Biochemist: The site on YceD, the large ribosomal RNA subunit accumulation protein from Pseudomonadota, mixes greasy side chains with acids, bases and stretches of loop. How does a small helical binder satisfy all of them?

The target is: MQSDYAPESLDVASFSATASRLQGVSPLEQYPRLAQDCLPAPEGVQVRWLARGLRLALPGAGVLPALHLQAQAELPLACQLCLGSVRTPVTVDRRFAFAASEEAAARLDEQAEDVDVLALAPRLNLHALIEDELLMALPLTPRHANACPEHVPMSAQSEGFDAAARRPSPFAALAALKDGSESGPANGAKA

The starting minibinder is: SGYLKRAYREFMDIFMLALEAFIEQAEKPGGEEEYEELYREFEEFSSQLYRRKMKRVERYKRRQ

This is the structural model for those sequences.
């Protein structure tokens, strides 16, 4: 029964009512819009995902069919600083409730904090939803967590060529805001 | 859902830090000599940041 659902054409009302689960590992090529935002990766990229049906009570709407979607991938994105590839973890953990009309969905979505409210369609393309969510979860400033591989300074020569070397970008640290530490423009990283 | 508010807040937080970094660097001794390059770097960073934010906002709106 749980494996009777087709992710490409998911009956969300039934999936929710039976509290069913689907999971899989999909190659990045299954998500062409997402792949267009990624750099090539010879080893390939996989998206791991899990969908669970449930029922959610929302203020003003009662109990609605719902979906809990989780997805994870390590995406090869262009580093903000060096434009080289950086494997970037992207995680989706979202709940969706499904309202009977587009008007109700829009109204409820505006009020909901931790749940997206969509209009209920007879069939949902779960892979399209996974792709949309991954696209919306892409970081604004992808970058290497440490120094970029292409910007290793030559330690002995950087002291004698300060005027000839480009200063580090003053914006280099902004991509690491969540870490709470900043690289700063103190060392010889170059744009 | 609150998604739009969070997306605009994330953009504004990063943009304001970039602006502060630009001003701080431009105000250092010798900063005037580098001003056009500093401004170009700031403008390029901010434009890319805005474009990425708008792509995510447009995807969210299309989904709704």
């Amino acid at each position: 029964m749980q494996s009777d659902y087709a992710p490409e054409s998911l009956d969300v009302a039934s999936f929710s009512a039976t509290a069913s689960r689907l999971q899989g590992v999909s190659p990045l090529e299954q998500y062409p819009r997402l792949a267009q935002d990624c750099l090539p990766a010879p080893e390939g990229v996989q998206v791991r995902w899990l969908a669970r049906g449930l029922r959610l009570a929302l203020p003003g709407a009662g109990v609605l069919p719902a979906l809990h979607l989780q997805a994870q991938a390590e995406l090869p994105l262009a580093c903000q600083l060096c434009l080289g590839s950086v494997r970037t973890p992207v995680t989706v953990d979202r709940r969706f409730a499904f309202a009977a009309s587009e008007e109700a969905a829009a109204r409820l979505d505006e009020q909901a904090e931790d749940v997206d409210v969509l209009a209920l369609a007879p069939r949902l393309n779960l892979h399209a939803l996974i792709e949309d969510e991954l696209l919306m979860a892409l970081p604004l400033t992808p970058r290497h967590a440490n120094a970029c591989p292409e910007h290793v300074p030559m330690s002995a020569q950087s002291e004698g060529f300060d005027a000839a070397a480009r200063r580090p970008s003053p914006f280099a640290a902004l991509a690491a805001l969540k870490d709470g530490s900043e690289s700063g423009p103190a060392n010889g990283a170059k744009a | 859902s609150g998604y739009l508010k969070r997306a605009y807040r994330e953009f504004m937080d990063i943009f304001m830090l970039a602006l502060e970094a630009f001003i701080e660097q431009a105000e250092k001794p010798g900063g005037e000599e580098e001003y056009e390059e500093l401004y170009r770097e700031f403008e390029e960073f901010s434009s890319q940041l805005y474009r990425r934010k708008m792509k995510r906002v447009e995807r969210y709106k299309r989904r709704q």

Structural biologist: Every structure and effect here is computed, not measured, with outcomes reflecting how a model scores the interface. The starting binder, our initial template, cannot be placed reliably on the target.

Biochemist: What does Lys53Tyr, in the binder's second helix, do?

Structural biologist: It scores far above the start and becomes the template. The binder now has a credible pose, yet Tyr53 only grazes the target's Leu140. An aromatic ring may suit that greasy neighbour better than a charge, but so light a contact hardly explains the gain.

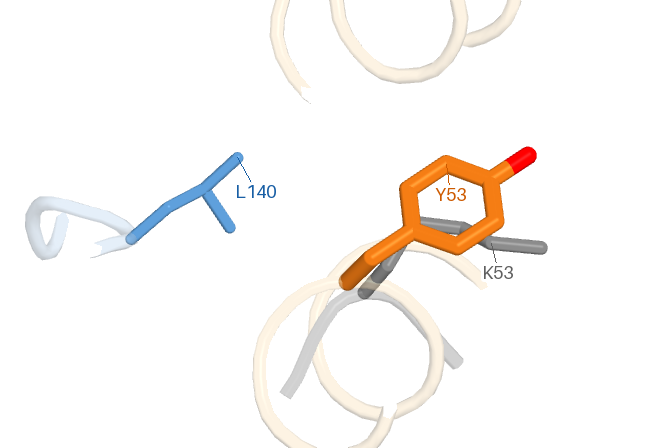
Lys53Tyr beside target Leu140, with the old side chain gray, the new one orange and the target's residues blue. In every panel, a dashed line is a polar contact in that particular model; a bond that most other predictions lack is treated as absent in the text.

Biochemist: And Phe22Glu in the first helix, with Glu34Phe in the second?

Structural biologist: That pair scores far below the template and is dropped. Phe22 lay against the target's Phe171, and Glu34 formed a salt bridge with its Arg167; now the pose is uncertain. Putting a carboxylate beside an aromatic ring is plausibly costly, though this step cannot separate the mutations.

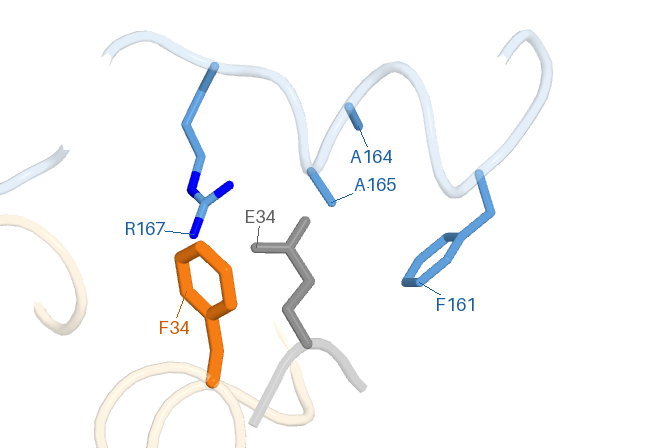
Glu34Phe, overlaid on the earlier pose, with target Phe161, Ala164, Ala165 and Arg167.

Biochemist: What about Phe22Trp alone?

Structural biologist: It scores below the template, so Phe22 stays. Tryptophan loses the contact with the target's Phe171 and finds no lasting replacement. Ring size and shape seem to matter here, beyond simply being aromatic.

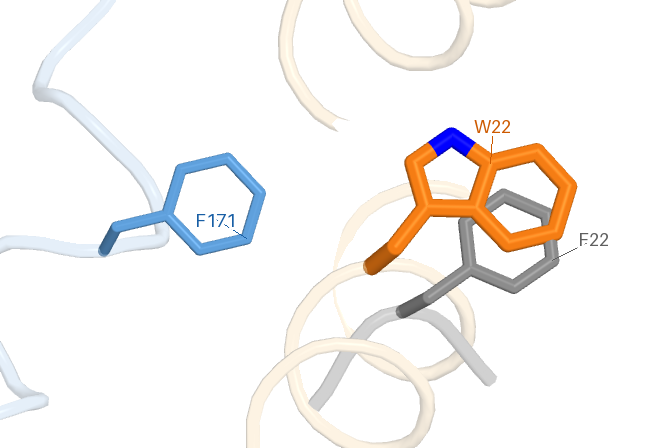
Phe22Trp with target Phe171.

Biochemist: How do Ser1Arg, at the binder's N-terminus, and Tyr3Ile, early in the first helix, fare?

Structural biologist: Together they score far below the template. Ser1 hydrogen-bonded through its backbone to the target's Asp109 and Ala112, and also bonded to Asp116. Tyr3 rested on the target's Met136 and hydrogen-bonded to its backbone, which an isoleucine side chain cannot do. No dependable pose remains, and either mutation could be responsible.

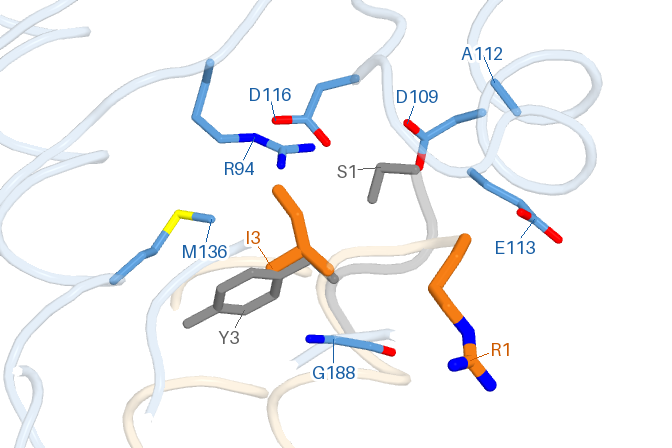
Ser1Arg and Tyr3Ile, overlaid on the earlier pose, with target Asp109, Ala112, Asp116 and Met136.

Biochemist: And Ser1Phe by itself?

Structural biologist: This also scores far below the template. Serine's hydrogen-bond network gives way to an unsettled pose. I infer that a small polar residue lets the terminus nestle against the target's Asp109 and Asp116, where bulk interferes.

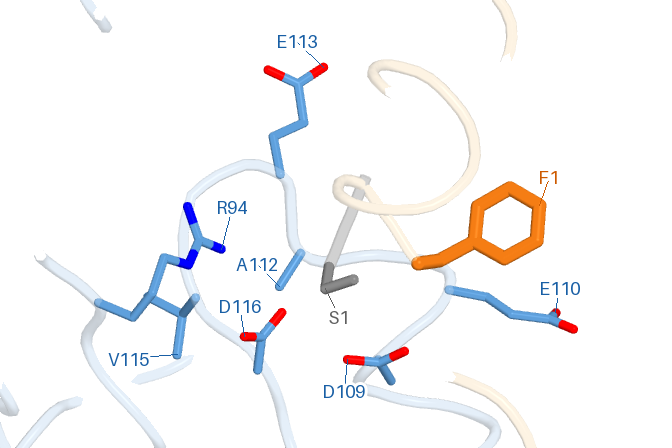
Ser1Phe, overlaid on the earlier pose, with target Asp109, Ala112 and Asp116.

Biochemist: What comes of reversing charges, with Arg9Glu in the first helix and Glu44Arg in the second?

Structural biologist: The variant scores above the template, and both mutations carry forward. Position 9 has no stable target contact either way, while position 44, previously free, now brushes the target's Leu83. Elsewhere, binder Ala21 replaces Gln25 against target Pro170, and binder Phe45 gains a backbone hydrogen bond to target Gln80. A subtle reseating may explain the gain, but neither mutation can take the credit alone.

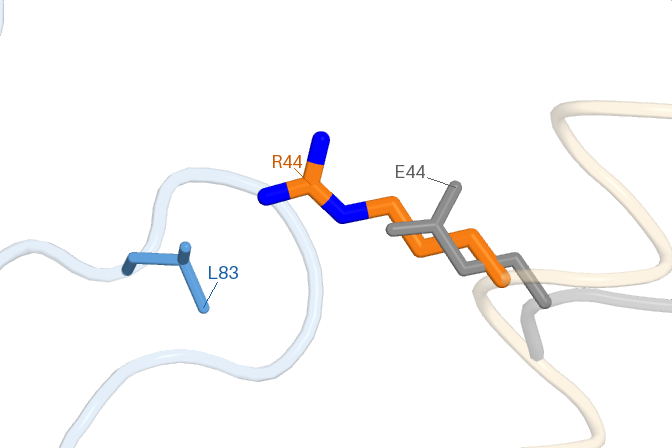
Glu44Arg with target Leu83.

Biochemist: What about Tyr3Asp with Leu38Glu, in the second helix?

Structural biologist: They score far below the new template. Tyr3 held the target's Met136, and Leu38 lightly touched its Arg167 and Pro170; with acids at both positions, the binder has no reliable placement. Charge probably suits the nonpolar partners poorly, although the effects are entangled.

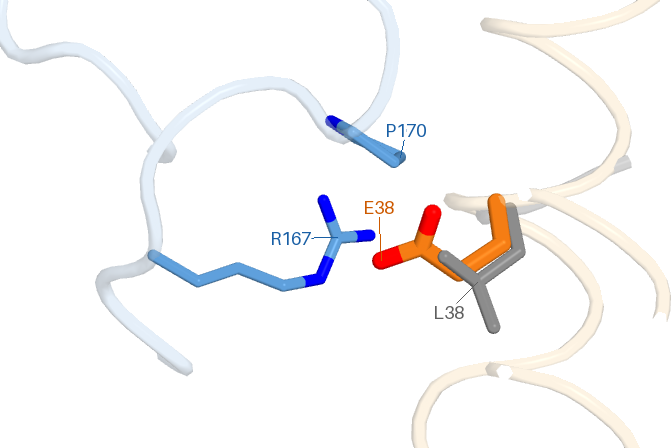
Leu38Glu, overlaid on the earlier pose, with target Arg167 and Pro170.

Biochemist: And Tyr3Ala alone?

Structural biologist: Its score falls far below the template's. Alanine loses both the packing and the hydrogen bond to the target's Met136. Binder Arg56 picks up contacts there, apparently without compensating, and binder Arg63 stops resting on target Asp116. This step shows that Tyr3 matters, though not whether its ring or hydroxyl matters more.

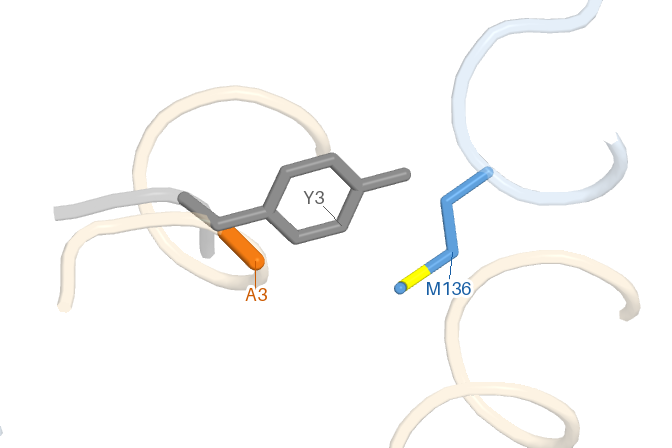
Tyr3Ala with target Met136.

Biochemist: What does Ala21Ile do in the first helix?

Structural biologist: It scores about level with the template and is not kept. Alanine already touches the target's Pro170 and Phe171, and isoleucine also reaches its Leu174. There seems to be room for more hydrocarbon, but little reward.

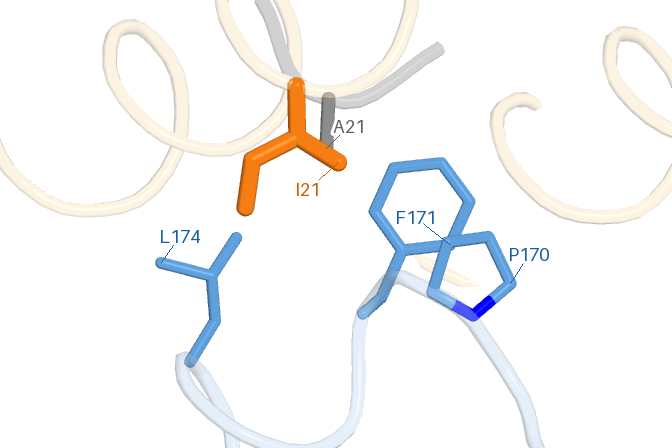
Ala21Ile with target Pro170, Phe171 and Leu174.

Biochemist: How about Arg6Glu in the first helix, plus Tyr50Leu in the second?

Structural biologist: That combination scores below the template. Arg6 sat near the target's Arg94, so glutamate should relieve repulsion, but it forms no lasting contact. Nor does position 50, before or after. Binder Ser1 loses its packing against target Asp116, and binder Arg52 its hydrogen bond to target Leu140's backbone. The cost may be indirect, and could come from either mutation.

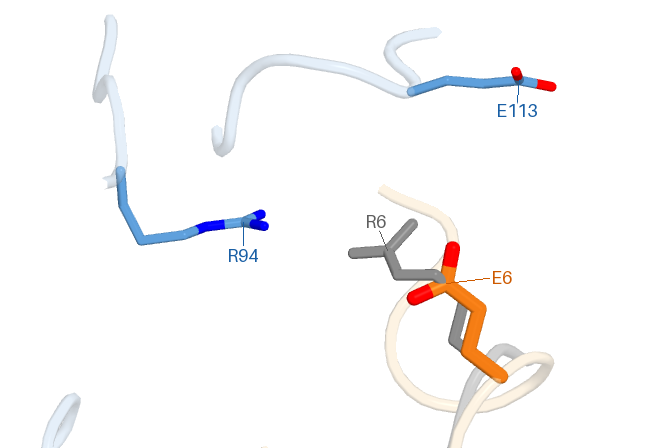
Arg6Glu with target Arg94 and Glu113.

Biochemist: And Glu37Ser, in the second helix?

Structural biologist: The score is essentially unchanged, and the template stands. Glutamate only skimmed the target's Arg167, whereas serine hydrogen-bonds to it. Such a bond may gain little over bonding to water.

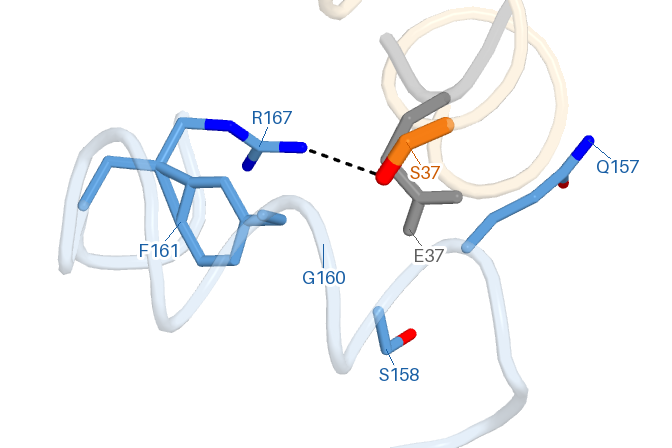
Glu37Ser with target Gln157, Ser158, Phe161 and Arg167.

Biochemist: Further along that helix, what happens with Arg56Glu?

Structural biologist: It scores far below the template. Arginine donated a hydrogen bond to the backbone of the target's Leu138 and lay along its Leu140. Glutamate cannot donate that bond, and instead pairs with target Lys178 and touches Met136 and Pro185. The pose shifts, and binder Ser1 loses hydrogen bonds to target Asp109, Ala112 and Asp116. The new salt bridge appears a poor trade.

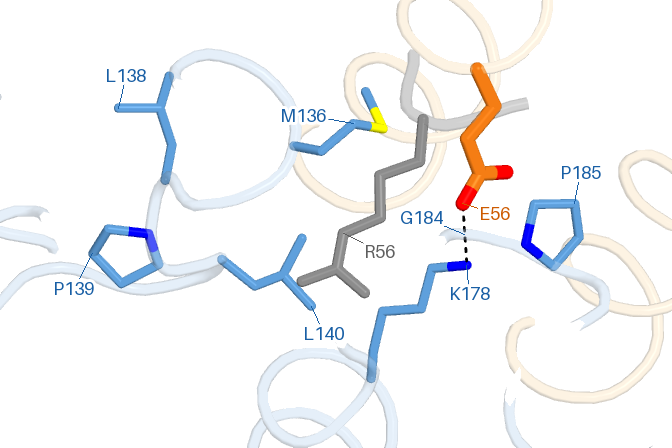
Arg56Glu with target Met136, Leu138, Leu140, Lys178 and Pro185.

Biochemist: What about Glu34Gln?

Structural biologist: It scores on a par with the template, so Glu34 stays. The salt bridge to the target's Arg167 fades to a glancing contact, suggesting that this charge pair is dispensable.

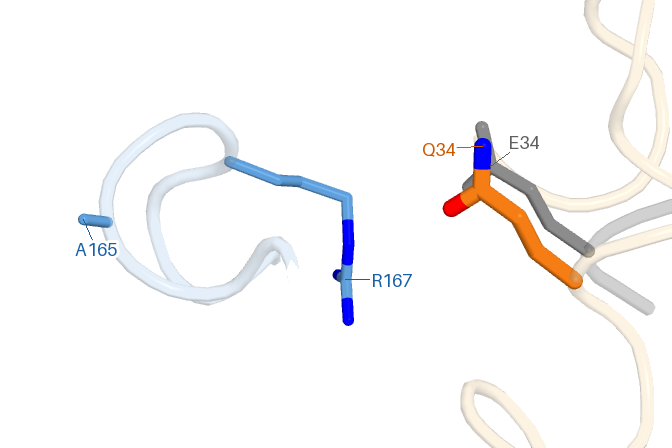
Glu34Gln with target Ala165 and Arg167.

Biochemist: And Arg59Val, near the end of the second helix?

Structural biologist: This one scores above the template and replaces it. Arginine formed a salt bridge with the target's Asp37 and touched its Leu135. Valine gives up the bridge but fits against Asp132, Leu135 and Met136 on a target helix. A compact nonpolar side chain probably suits that partly greasy patch better.

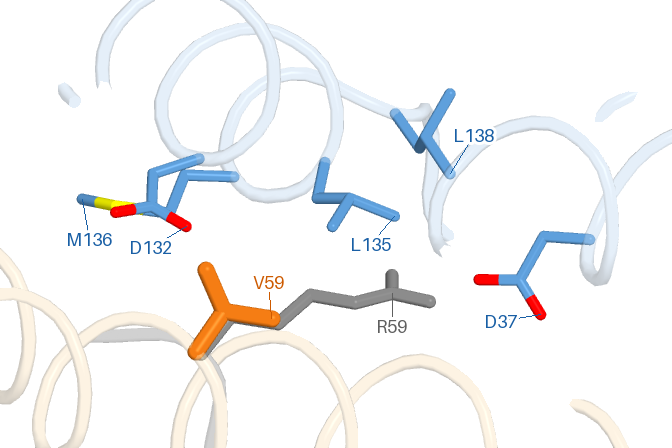
Arg59Val with target Asp37, Asp132, Leu135 and Met136.

Biochemist: What does Asp13Glu do in the first helix?

Structural biologist: It scores about the same as the template and is not adopted. Aspartate had no regular partner, while the longer glutamate reaches the target's Lys178. That salt bridge may barely repay the cost of shedding water and ordering flexible side chains.

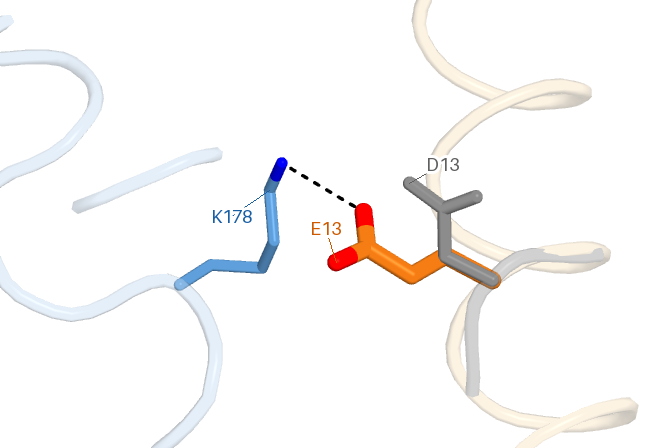
Asp13Glu with target Lys178.

Biochemist: Which design is best overall?

Structural biologist: The one carrying Lys53Tyr, Arg9Glu, Glu44Arg and Arg59Val, which scores far above the start and has a confidently predicted interface.

Its sequence is: SGYLKRAYEEFMDIFMLALEAFIEQAEKPGGEEEYEELYREFERFSSQLYRRYMKRVEVYKRRQ

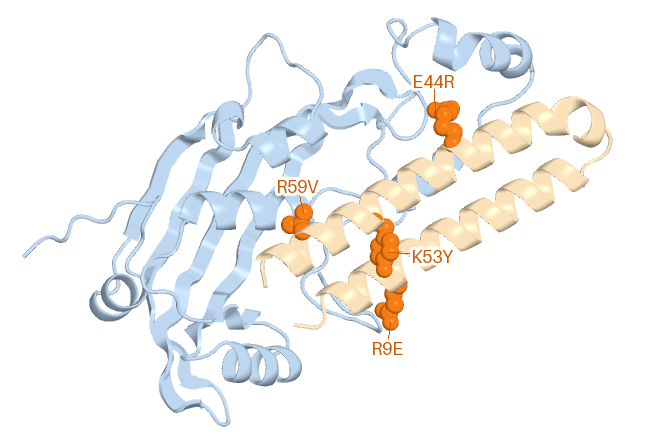
The final complex, with the target pale blue, the binder pale orange and side chains that differ from the start as orange spheres.

Biochemist: So what does this target want from a binder?

Structural biologist: The predictions favor fitted nonpolar contacts supported by hydrogen bonds to the target's backbone. On the binder, that means a small polar Ser1 by target Asp109 and Asp116, Tyr3 on target Met136, Phe22 against target Phe171, and Arg56 reaching target Leu138's backbone. They also prefer tyrosine to lysine at 53, compact valine to arginine at 59, and Glu9 with Arg44 as a pair. Binder Phe42 and Phe45 help surround target Phe171 in the model, though no step tests them.

They disfavor bulk at position 1, losing the tyrosine at 3, a larger ring at 22 and an acid at 56. Adding or removing a polar contact at 13, 34 or 37 changes little, so a new salt bridge alone is a weak reason to expect tighter binding.